The target is an HTH-like domain-containing protein from Actinomycetes, possibly a single domain of it: MSRFQFVADHLHAFEVKWLCALVEVARSSFYAWLAGADGRAAREAADQVLAERIRVVHDEDNTYGAPRITAELNDGVPDGERVNHKRVARVMRSHGIAGYRRRRRENHGG

The starting binder is an antibody Fv: VH: QVQLVESGGGLVQPGRSLRLSCAASGFSFRLYTMHWVRQVPGKGLEWVSGIGLVGKTTVYADFVKGRFTIARDNAKNSLFLQMNSLRAEDTALYYCAKALVLSPSTDYTFDVWGQGTTVTVSS VL: AIQMTQSPSSLSASVGDRVTITCRTSQTIYSALNWYQQKPGKAPKLLIYDASTLRSGVPSRFSGSGYGTDFTLTISSLQPEDFATYFCQQTFDDDVAFGQGTKVEIK

Structure prediction before any mutation:
């Protein structure tokens, strides 16, 4: 169980294939564990997929906050399949993704 | 309107190469896993290859490994399939497909397809 | 590799009939199964994913059920526009596979 939880916790940084090899579990066994997990583990796995998509948008402009990232995620998405910005904000916080404000031209102390 | 449009198919001799293209519009292309799926008329569907969001992770069906290369250009909203060492059994209608990407299992769930481009490999 | 077997290969039914198509797998895929509809000359259309989740915009007469190795697509009241071939697809592993298809003909 701890090996499966390790794979789930590191999906954002590594491929499932490489993680599973590192902890000596079959990829199909990891997906079997996810399929049998309680609703919390399933939500965490879906949140990690969402975090990967959030990072793609955020890596293009790290000043983007949750509302702007949500707009990008929902472009071309049917209403019943859209992600809400509160979920995006929560996933950004739990995965350490923050929107940075641009520094003022006048930075003091120098 | 979400749309995928394939091009680059044609008639080629065995051993030759083709490069397929897929132009995407109406959605944030860079946020989705993209795939190629093929179909011989009157036969079932065969998944060919998939590529992750930034193009670093690629996966291939065993029957095309070493011969086909999937690529994407997110700035141009384009997906590609370089097909080398073509064989008669590669003759098919090739579809570009977009995955849902809601959970680990939906990376292979294809919610939008193009109309396909025909590849014919014949002497 | 996970073997996918659809039944029947083809069927004929009247408008209004309940139609059932099955997909069996050689090992458990839990709920990692999709259903697609393909009309002649058209690309496949996603109907159902994760065994039972209906895709947005798909009519409610379509439903999916199953878990493990036995999965069912049901059309509760067949309509003329449901003439098509239906495919199941497993998404459990990287060796993605489709069933061979079930052709539904409307009398």
């Amino acid at each position: 169980m701890s090996r499966f939880q390790f794979v789930a916790d590191h999906l954002h940084a590594f491929e499932v294939k490489w993680l599973c090899a590192l902890v000596e579990v079959a990829r199909s066994s990891f997906y079997a564990w996810l399929a049998g997990a309680d609703g919390r583990a399933a939500r965490e796995a879906a949140d990690q997929v969402l975090a990967e998509r959030i990072r793609v948008v955020h890596d293009e402009d790290n000043t983007y906050g949750a509302p702007r990232i949500t707009a990008e995620l929902n472009d071309g998405v049917p209403d019943g399949e859209r992600v809400n910005h509160k979920r995006v904000a929560r996933v950004m916080r739990s995965h350490g993704i923050a929107g940075y404000r641009r520094r003022r031209r006048e930075n003091h102390g120098g | 309107q979400v749309q995928l449009v394939e091009s680059g198919g044609g008639l080629v001799q065995p051993g030759r190469s083709l490069r397929l293209s897929c132009a995407a519009s109406g959605f944030s292309f860079r946020l989705y896993t993209m795939h190629w799926v093929r179909q011989v008329p009157g036969k079932g569907l065969e998944w060919v290859s998939g590529i992750g969001l930034v193009g670093k992770t690629t996966v291939y069906a065993d029957f095309v490994k070493g011969r086909f290369t999937i690529a994407r250009d997110n700035a141009k909203n384009s997906l590609f399939l370089q097909m080398n060492s073509l064989r008669a059994e590669d003759t098919a209608l090739y579809y570009c497909a977009k995955a849902l990407v809601l959970s680990p299992s939906t990376d292979y769930t294809f919610d939008v397809w193009g109309q396909g481009t025909t590849v014919t490999v014949s002497s | 590799a996970i073997q996918m077997t659809q039944s029947p290969s083809s069927l004929s039914a009247s408008v209004g009939d309940r139609v059932t198509i099955t997909c069996r797998t050689s090992q458990t895929i839990y709920s990692a199964l999709n259903w697609y509809q393909q009309k002649p000359g058209k690309a496949p259309k996603l109907l159902i994913y994760d065994a039972s989740t209906l895709r947005s915009g798909v009519p409610s007469r379509f439903s999916g059920s199953g878990y493990g190795t036995d999965f069912t697509l049901t059309i509760s009241s067949l309509q003329p526009e449901d003439f098509a071939t239906y495919f199941c697809q497993q998404t459990f592993d990287d060796d993605v596979a489709f069933g061979q298809g079930t052709k539904v003909e409307i009398k």

Binder residues are labelled heavy or light and numbered sequentially along each chain. Every structure and outcome here is computed, and nothing has been measured.

The site is largely helical. The heavy chain covers a nonpolar patch at target V56, V57 and L73, bordered by target E52, R53, E60 and E72. The light chain reaches target S28, A32 and the loop residue E81. Each variant is compared with the parent sequence, the best design so far.

## Variant 1: heavy 31, light 56

The swaps are heavy L31->W and light S56->Y. The leucine rests against target R53, V56, V57 and L73, with a backbone hydrogen bond to R53, and the serine meets target E81. Predicted binding deteriorates sharply. No reliable pose emerges. Tryptophan may fit the patch poorly, but either swap could be responsible.

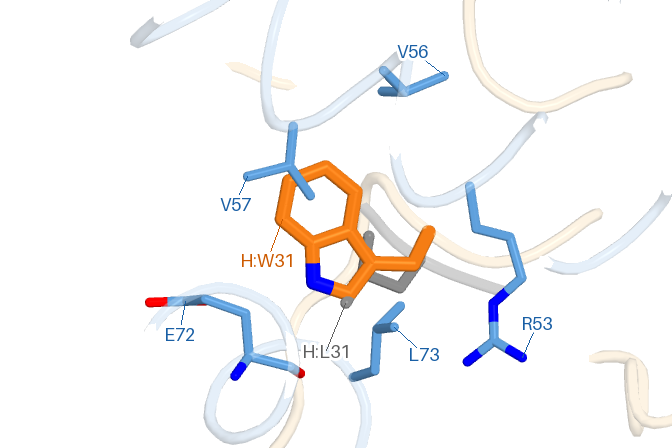
Heavy L31->W near target R53, V56, V57 and L73, with the old side chain gray, the new one orange and the target blue. The close-ups each come from a single predicted structure, whose polar contacts are dashed; only those that persist from model to model count as bonds in the text.

## Variant 2: heavy 102 and 108

This variant pairs heavy L102->I with heavy Y108->P. The leucine grazes target A46 and V49, and the tyrosine grazes target R27. The computed verdict is detrimental. The binder cannot be placed with confidence, perhaps because proline or a branched isoleucine distorts CDR-H3.

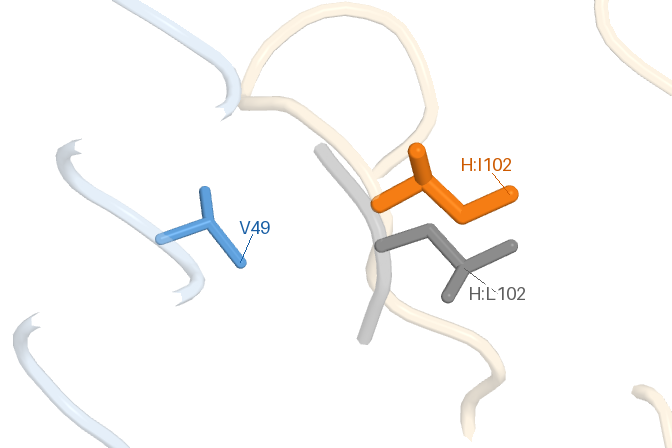
Heavy L102->I beside target V49.

## Variant 3: heavy 32, light 55

Heavy Y32->L replaces a tyrosine that lies against target R53 and hydrogen-bonds to it. Light R55->D replaces an arginine salt-bridged to target E81. Predicted affinity comes out behind the parent sequence. The pose is uncertain, but leucine has no hydroxyl to offer and aspartate could repel the glutamate.

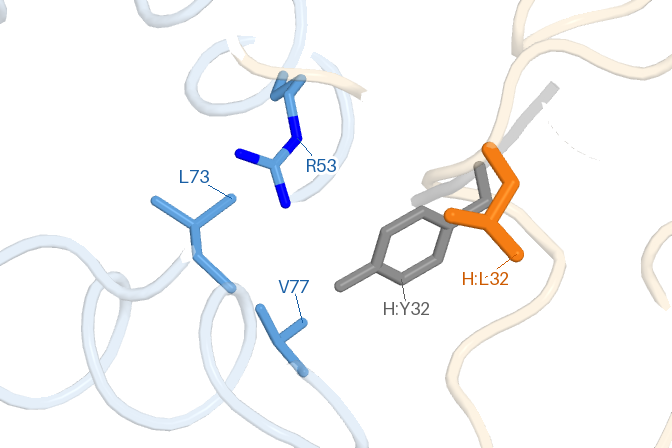
Heavy Y32->L with target R53, L73 and V77.

## Variant 4: heavy 31 and 100

Heavy L31->Q changes the leucine on the nonpolar patch, and heavy L100->Y changes one that brushes target E81. The modelled effect on binding is strongly unfavorable. There is no dependable pose. A polar amide may suit the patch badly, though the tyrosine could also be at fault.

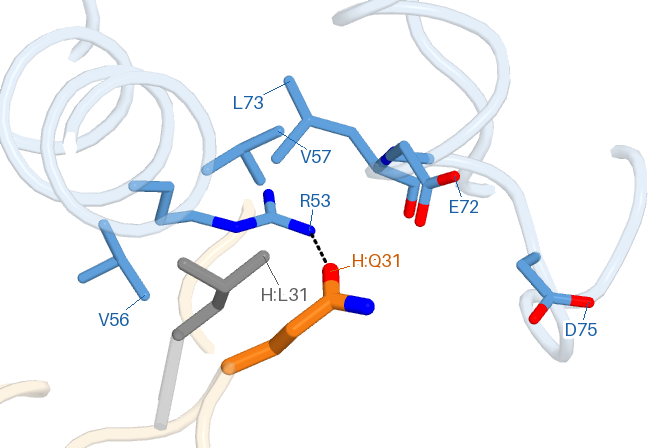
Heavy L31->Q among target R53, V56, V57 and L73.

## Variant 5: heavy 33 and 101

The swaps are heavy T33->Y, where threonine has no steady contact, and heavy V101->M, where valine leans on target R53. Binding probably improves in the model, and this becomes the parent sequence.

The pose shifts. The tyrosine meets target E52 and hydrogen-bonds to it, while methionine keeps target R53 and adds V49. Both longer side chains seem to span gaps, though their contributions cannot be separated.

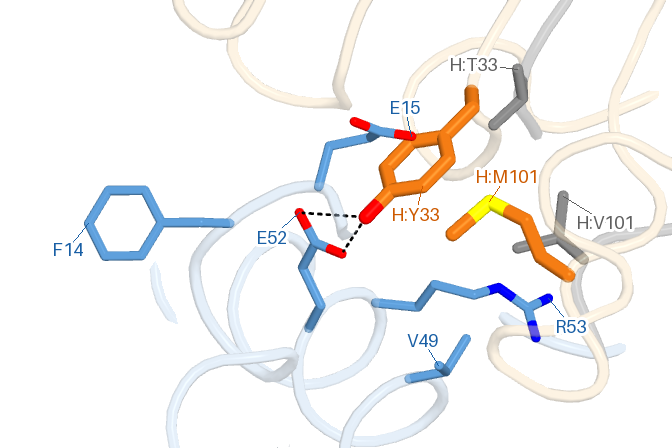
Heavy V101->M and heavy T33->Y with target E15, V49, E52 and R53.

## Variant 6: heavy 57, light 32

Heavy T57->D alters a threonine skimming target F14 and E15, and light A32->K an alanine with no steady contact. The prediction rates the pair as detrimental.

In a shifted pose, the aspartate forms a salt bridge with target K17 but sits near the like-charged target E52. The lysine only brushes target A35. Light Y30 leaves target A32, and light D94 loses a salt bridge to target R27. These costs may outweigh the new charge pair.

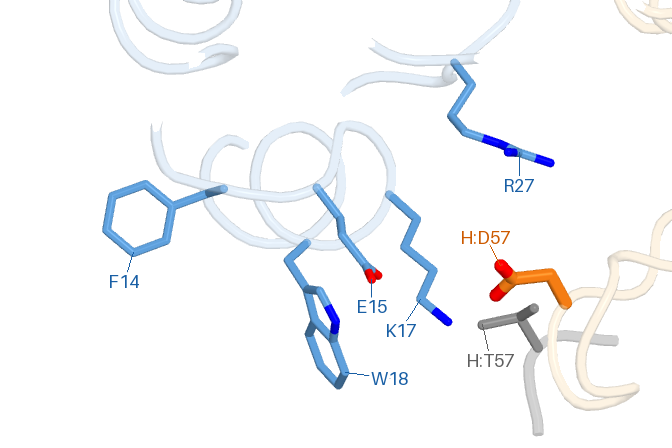
Heavy T57->D near target F14, E15, K17 and W18.

## Variant 7: heavy 26 and 28

This variant carries heavy G26->A and heavy S28->V. The glycine grazes target G76, and the serine now only grazes target E72 and D75. Expected affinity falls behind the parent sequence.

Alanine adds no contact, and valine settles against target D75. Heavy L31 gains contact with target R53, while heavy R30 loses its packing against target E72. A nonpolar side chain may be a poor match for this acidic edge.

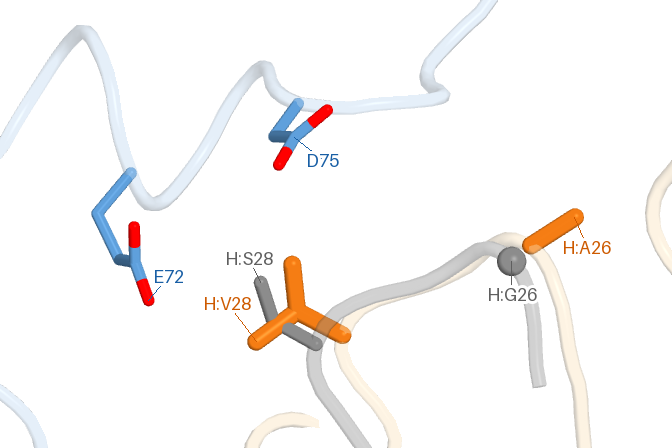
Heavy S28->V and heavy G26->A with target E72 and D75.

## Variant 8: heavy 108

Heavy Y108->N, on its own, replaces the tyrosine at the fringe of target R27. Its predicted effect on binding is unfavorable.

Asparagine makes no steady contact, and the pose moves. The heavy chain picks up target R27, A46 and E81 elsewhere, but light Y30 loses target A35 and light D94 its salt bridge to target R27. The ring may help hold the binder in position.

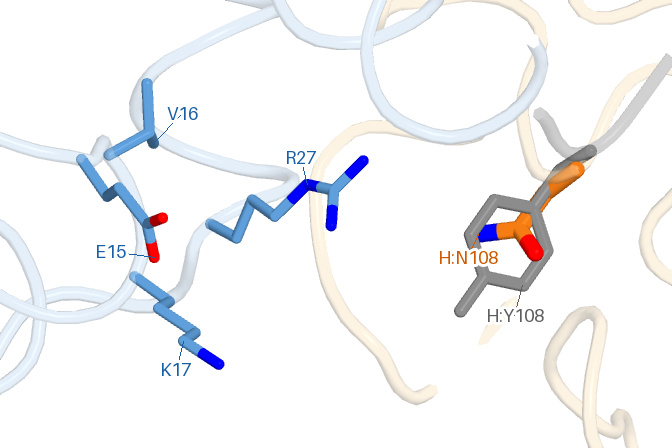
Heavy Y108->N with target E15, V16, K17 and R27.

## Variant 9: light 32

Light A32->Y changes an alanine that has no regular partner on the target. Predicted binding improves greatly, and the swap joins the parent sequence.

The ring lies against target Y31 and A35, and the tyrosine hydrogen-bonds to the backbone of target Y31. Heavy V2 also gains target G76, although light D94 loses its salt bridge to target R27. Tyrosine likely fills empty space while anchoring itself with its hydroxyl.

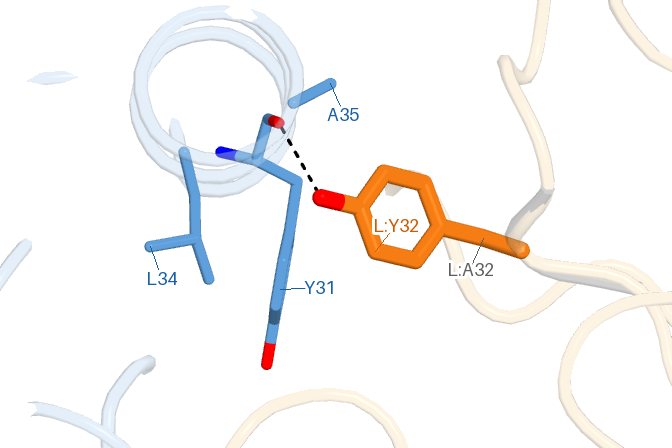
Light A32->Y beside target Y31, L34 and A35.

## Variant 10: heavy 107

Heavy D107->R reverses the charge of a residue in slight contact with target V16 and Y31. The computed verdict is strongly detrimental.

Arginine merely skims target L11 and V16. Heavy T57 trades target F14 and W18 for E15, which heavy Y33 loses and heavy V59 gains, and heavy K65 approaches the like-charged target K17. The longer, positive side chain may push this part of the interface out of register.

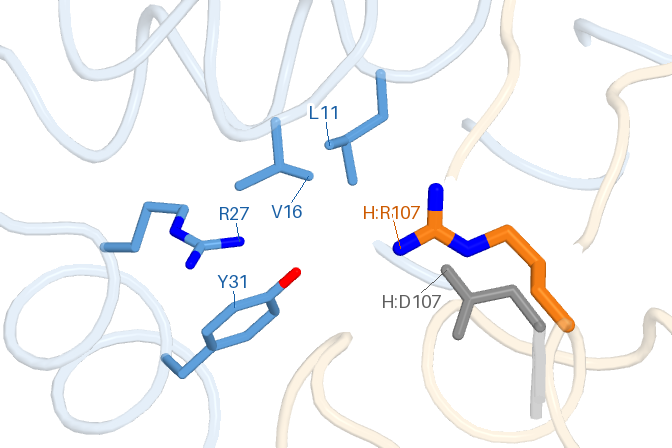
Heavy D107->R among target L11, V16, R27 and Y31.

## Variant 11: light 32 again

Light Y32->I replaces the tyrosine that meets target Y31 and A35. Modelled affinity comes out far behind the parent sequence.

Isoleucine touches only target A32, and the hydrogen bond is gone. Heavy T57 also loses target F14, and heavy P104 loses target L34. Since alanine, lysine and isoleucine all miss target Y31, the position seems to need tyrosine's combination of ring and hydroxyl.

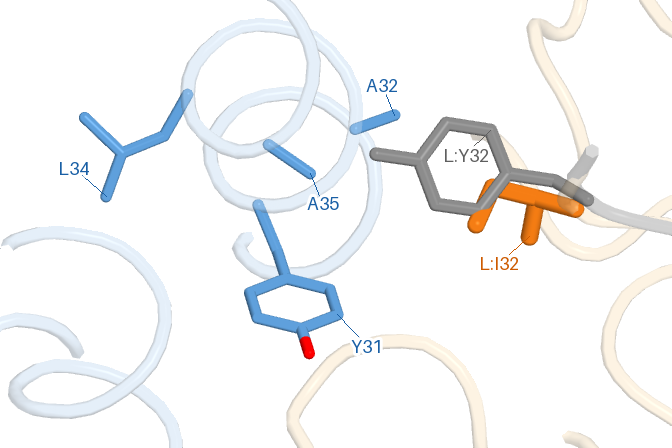
Light Y32->I with target Y31, A32, L34 and A35.

## Variant 12: heavy 33 and 108

Heavy Y33->Q replaces the ring that touches target E15 and hydrogen-bonds to target E52. Heavy Y108->P replaces the one now resting on target R27. The expected effect on binding is very unfavorable. With no trustworthy pose, lost aromatic contacts and a constrained loop are both plausible causes.

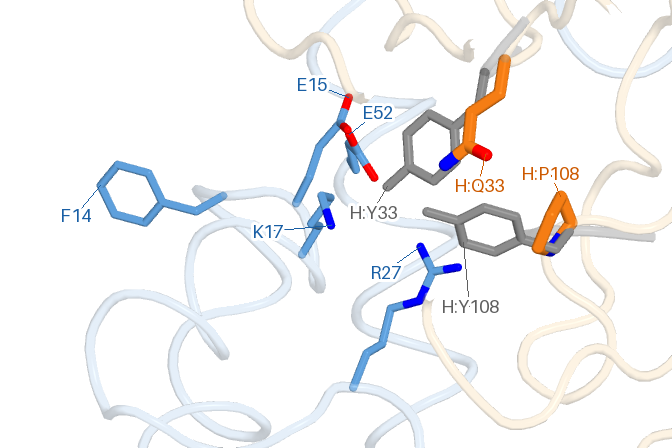
Heavy Y33->Q and heavy Y108->P near target E15, R27 and E52.

## Variant 13: heavy 104, light 91

The swaps are heavy P104->W and light T91->Y. The proline nestles among target L11, L34, A45 and V49, with a backbone hydrogen bond to target Y31. The threonine's backbone bonds to target R27. Binding is predicted to deteriorate severely.

Light Y91 keeps its backbone bond. Tryptophan touches target Y31, L34 and A45 but gives up L11, V49 and the hydrogen bond. Despite new polar contacts elsewhere, heavy T57 loses target F14 and W18, and heavy M101 loses target V49. The pocket may be too small for tryptophan, though neither swap is tested alone.

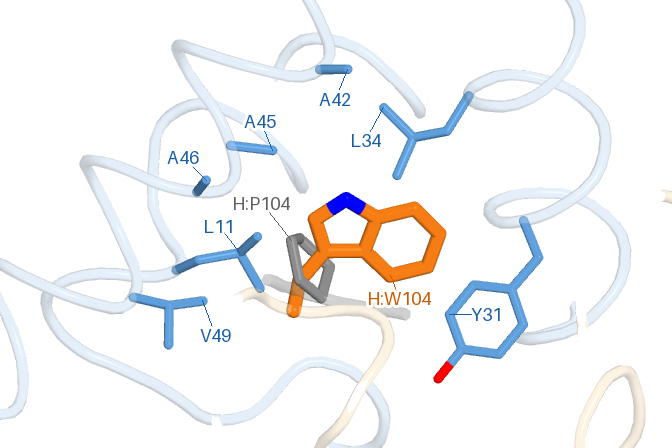
Heavy P104->W among target L11, Y31, L34, A45 and V49.

## Variant 14: heavy 31 and 100 again

Heavy L31->Y changes the leucine on target V56, V57 and L73, and heavy L100->G the one at the edge of target E81. The model judges the pair highly detrimental. The pose is unresolved. Tyrosine could crowd the patch, or glycine could loosen CDR-H3.

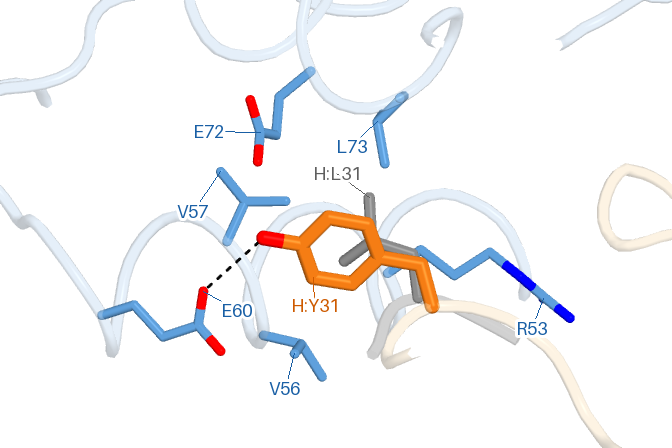
Heavy L31->Y near target R53, V56, V57 and L73.

## Variant 15: heavy 53

Heavy L53->A shortens a side chain lying across target E52, R53 and V56. Predicted affinity trails the parent sequence.

Alanine just reaches target E15. Heavy R30 loses target V56, and the backbone hydrogen bond to target R53 passes from heavy L31 to heavy M101. Leucine's bulk probably seats the binder against this helix.

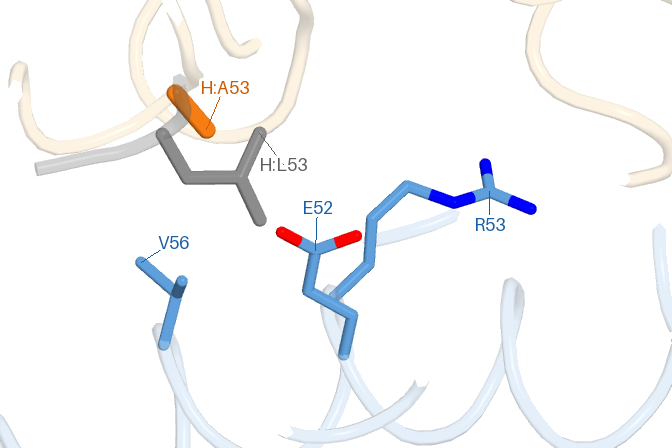
Heavy L53->A beside target E52, R53 and V56.

## What the predictions favor

The best design is variant 9, which carries heavy T33->Y, heavy V101->M and light A32->Y: VH: QVQLVESGGGLVQPGRSLRLSCAASGFSFRLYYMHWVRQVPGKGLEWVSGIGLVGKTTVYADFVKGRFTIARDNAKNSLFLQMNSLRAEDTALYYCAKALMLSPSTDYTFDVWGQGTTVTVSS VL: AIQMTQSPSSLSASVGDRVTITCRTSQTIYSYLNWYQQKPGKAPKLLIYDASTLRSGVPSRFSGSGYGTDFTLTISSLQPEDFATYFCQQTFDDDVAFGQGTKVEIK

Its modelled interface is confident, and it is predicted to bind far better than the starting design.

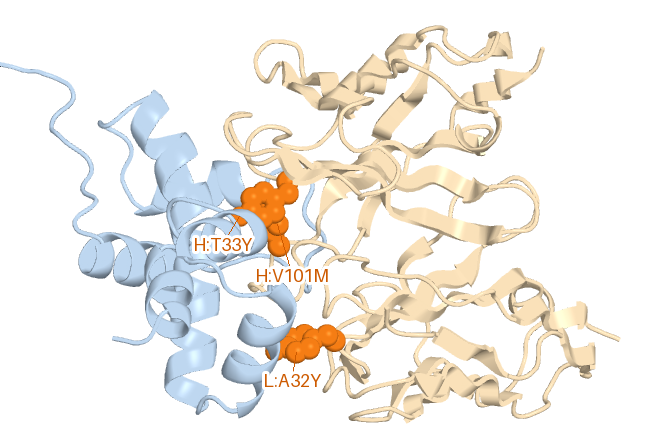
The final complex, with the target pale blue, the binder pale orange and the changed side chains as orange spheres.

The predictions favor tyrosine at light 32, against the helix bearing target Y31 and A35. Single swaps also support leucine at heavy 53, tyrosine at heavy 108 and aspartate over arginine at heavy 107. Heavy Y33 and M101 are favored as a pair, reaching target E52, V49 and R53.

Evidence from paired swaps is less direct. It suggests keeping a medium-sized nonpolar residue at heavy 31, compact proline at heavy 104, hydrogen-bonding tyrosine at heavy 32 and a positive charge at light 55. Heavy R30, never varied, supplies salt bridges to target E60 and E72.

The changes to avoid appear to be large rings at the already filled heavy 31 and 104, proline at heavy 108, and new charges near target K17 and E52. The predicted gains come from lengthening short side chains so that they reach the target's helices.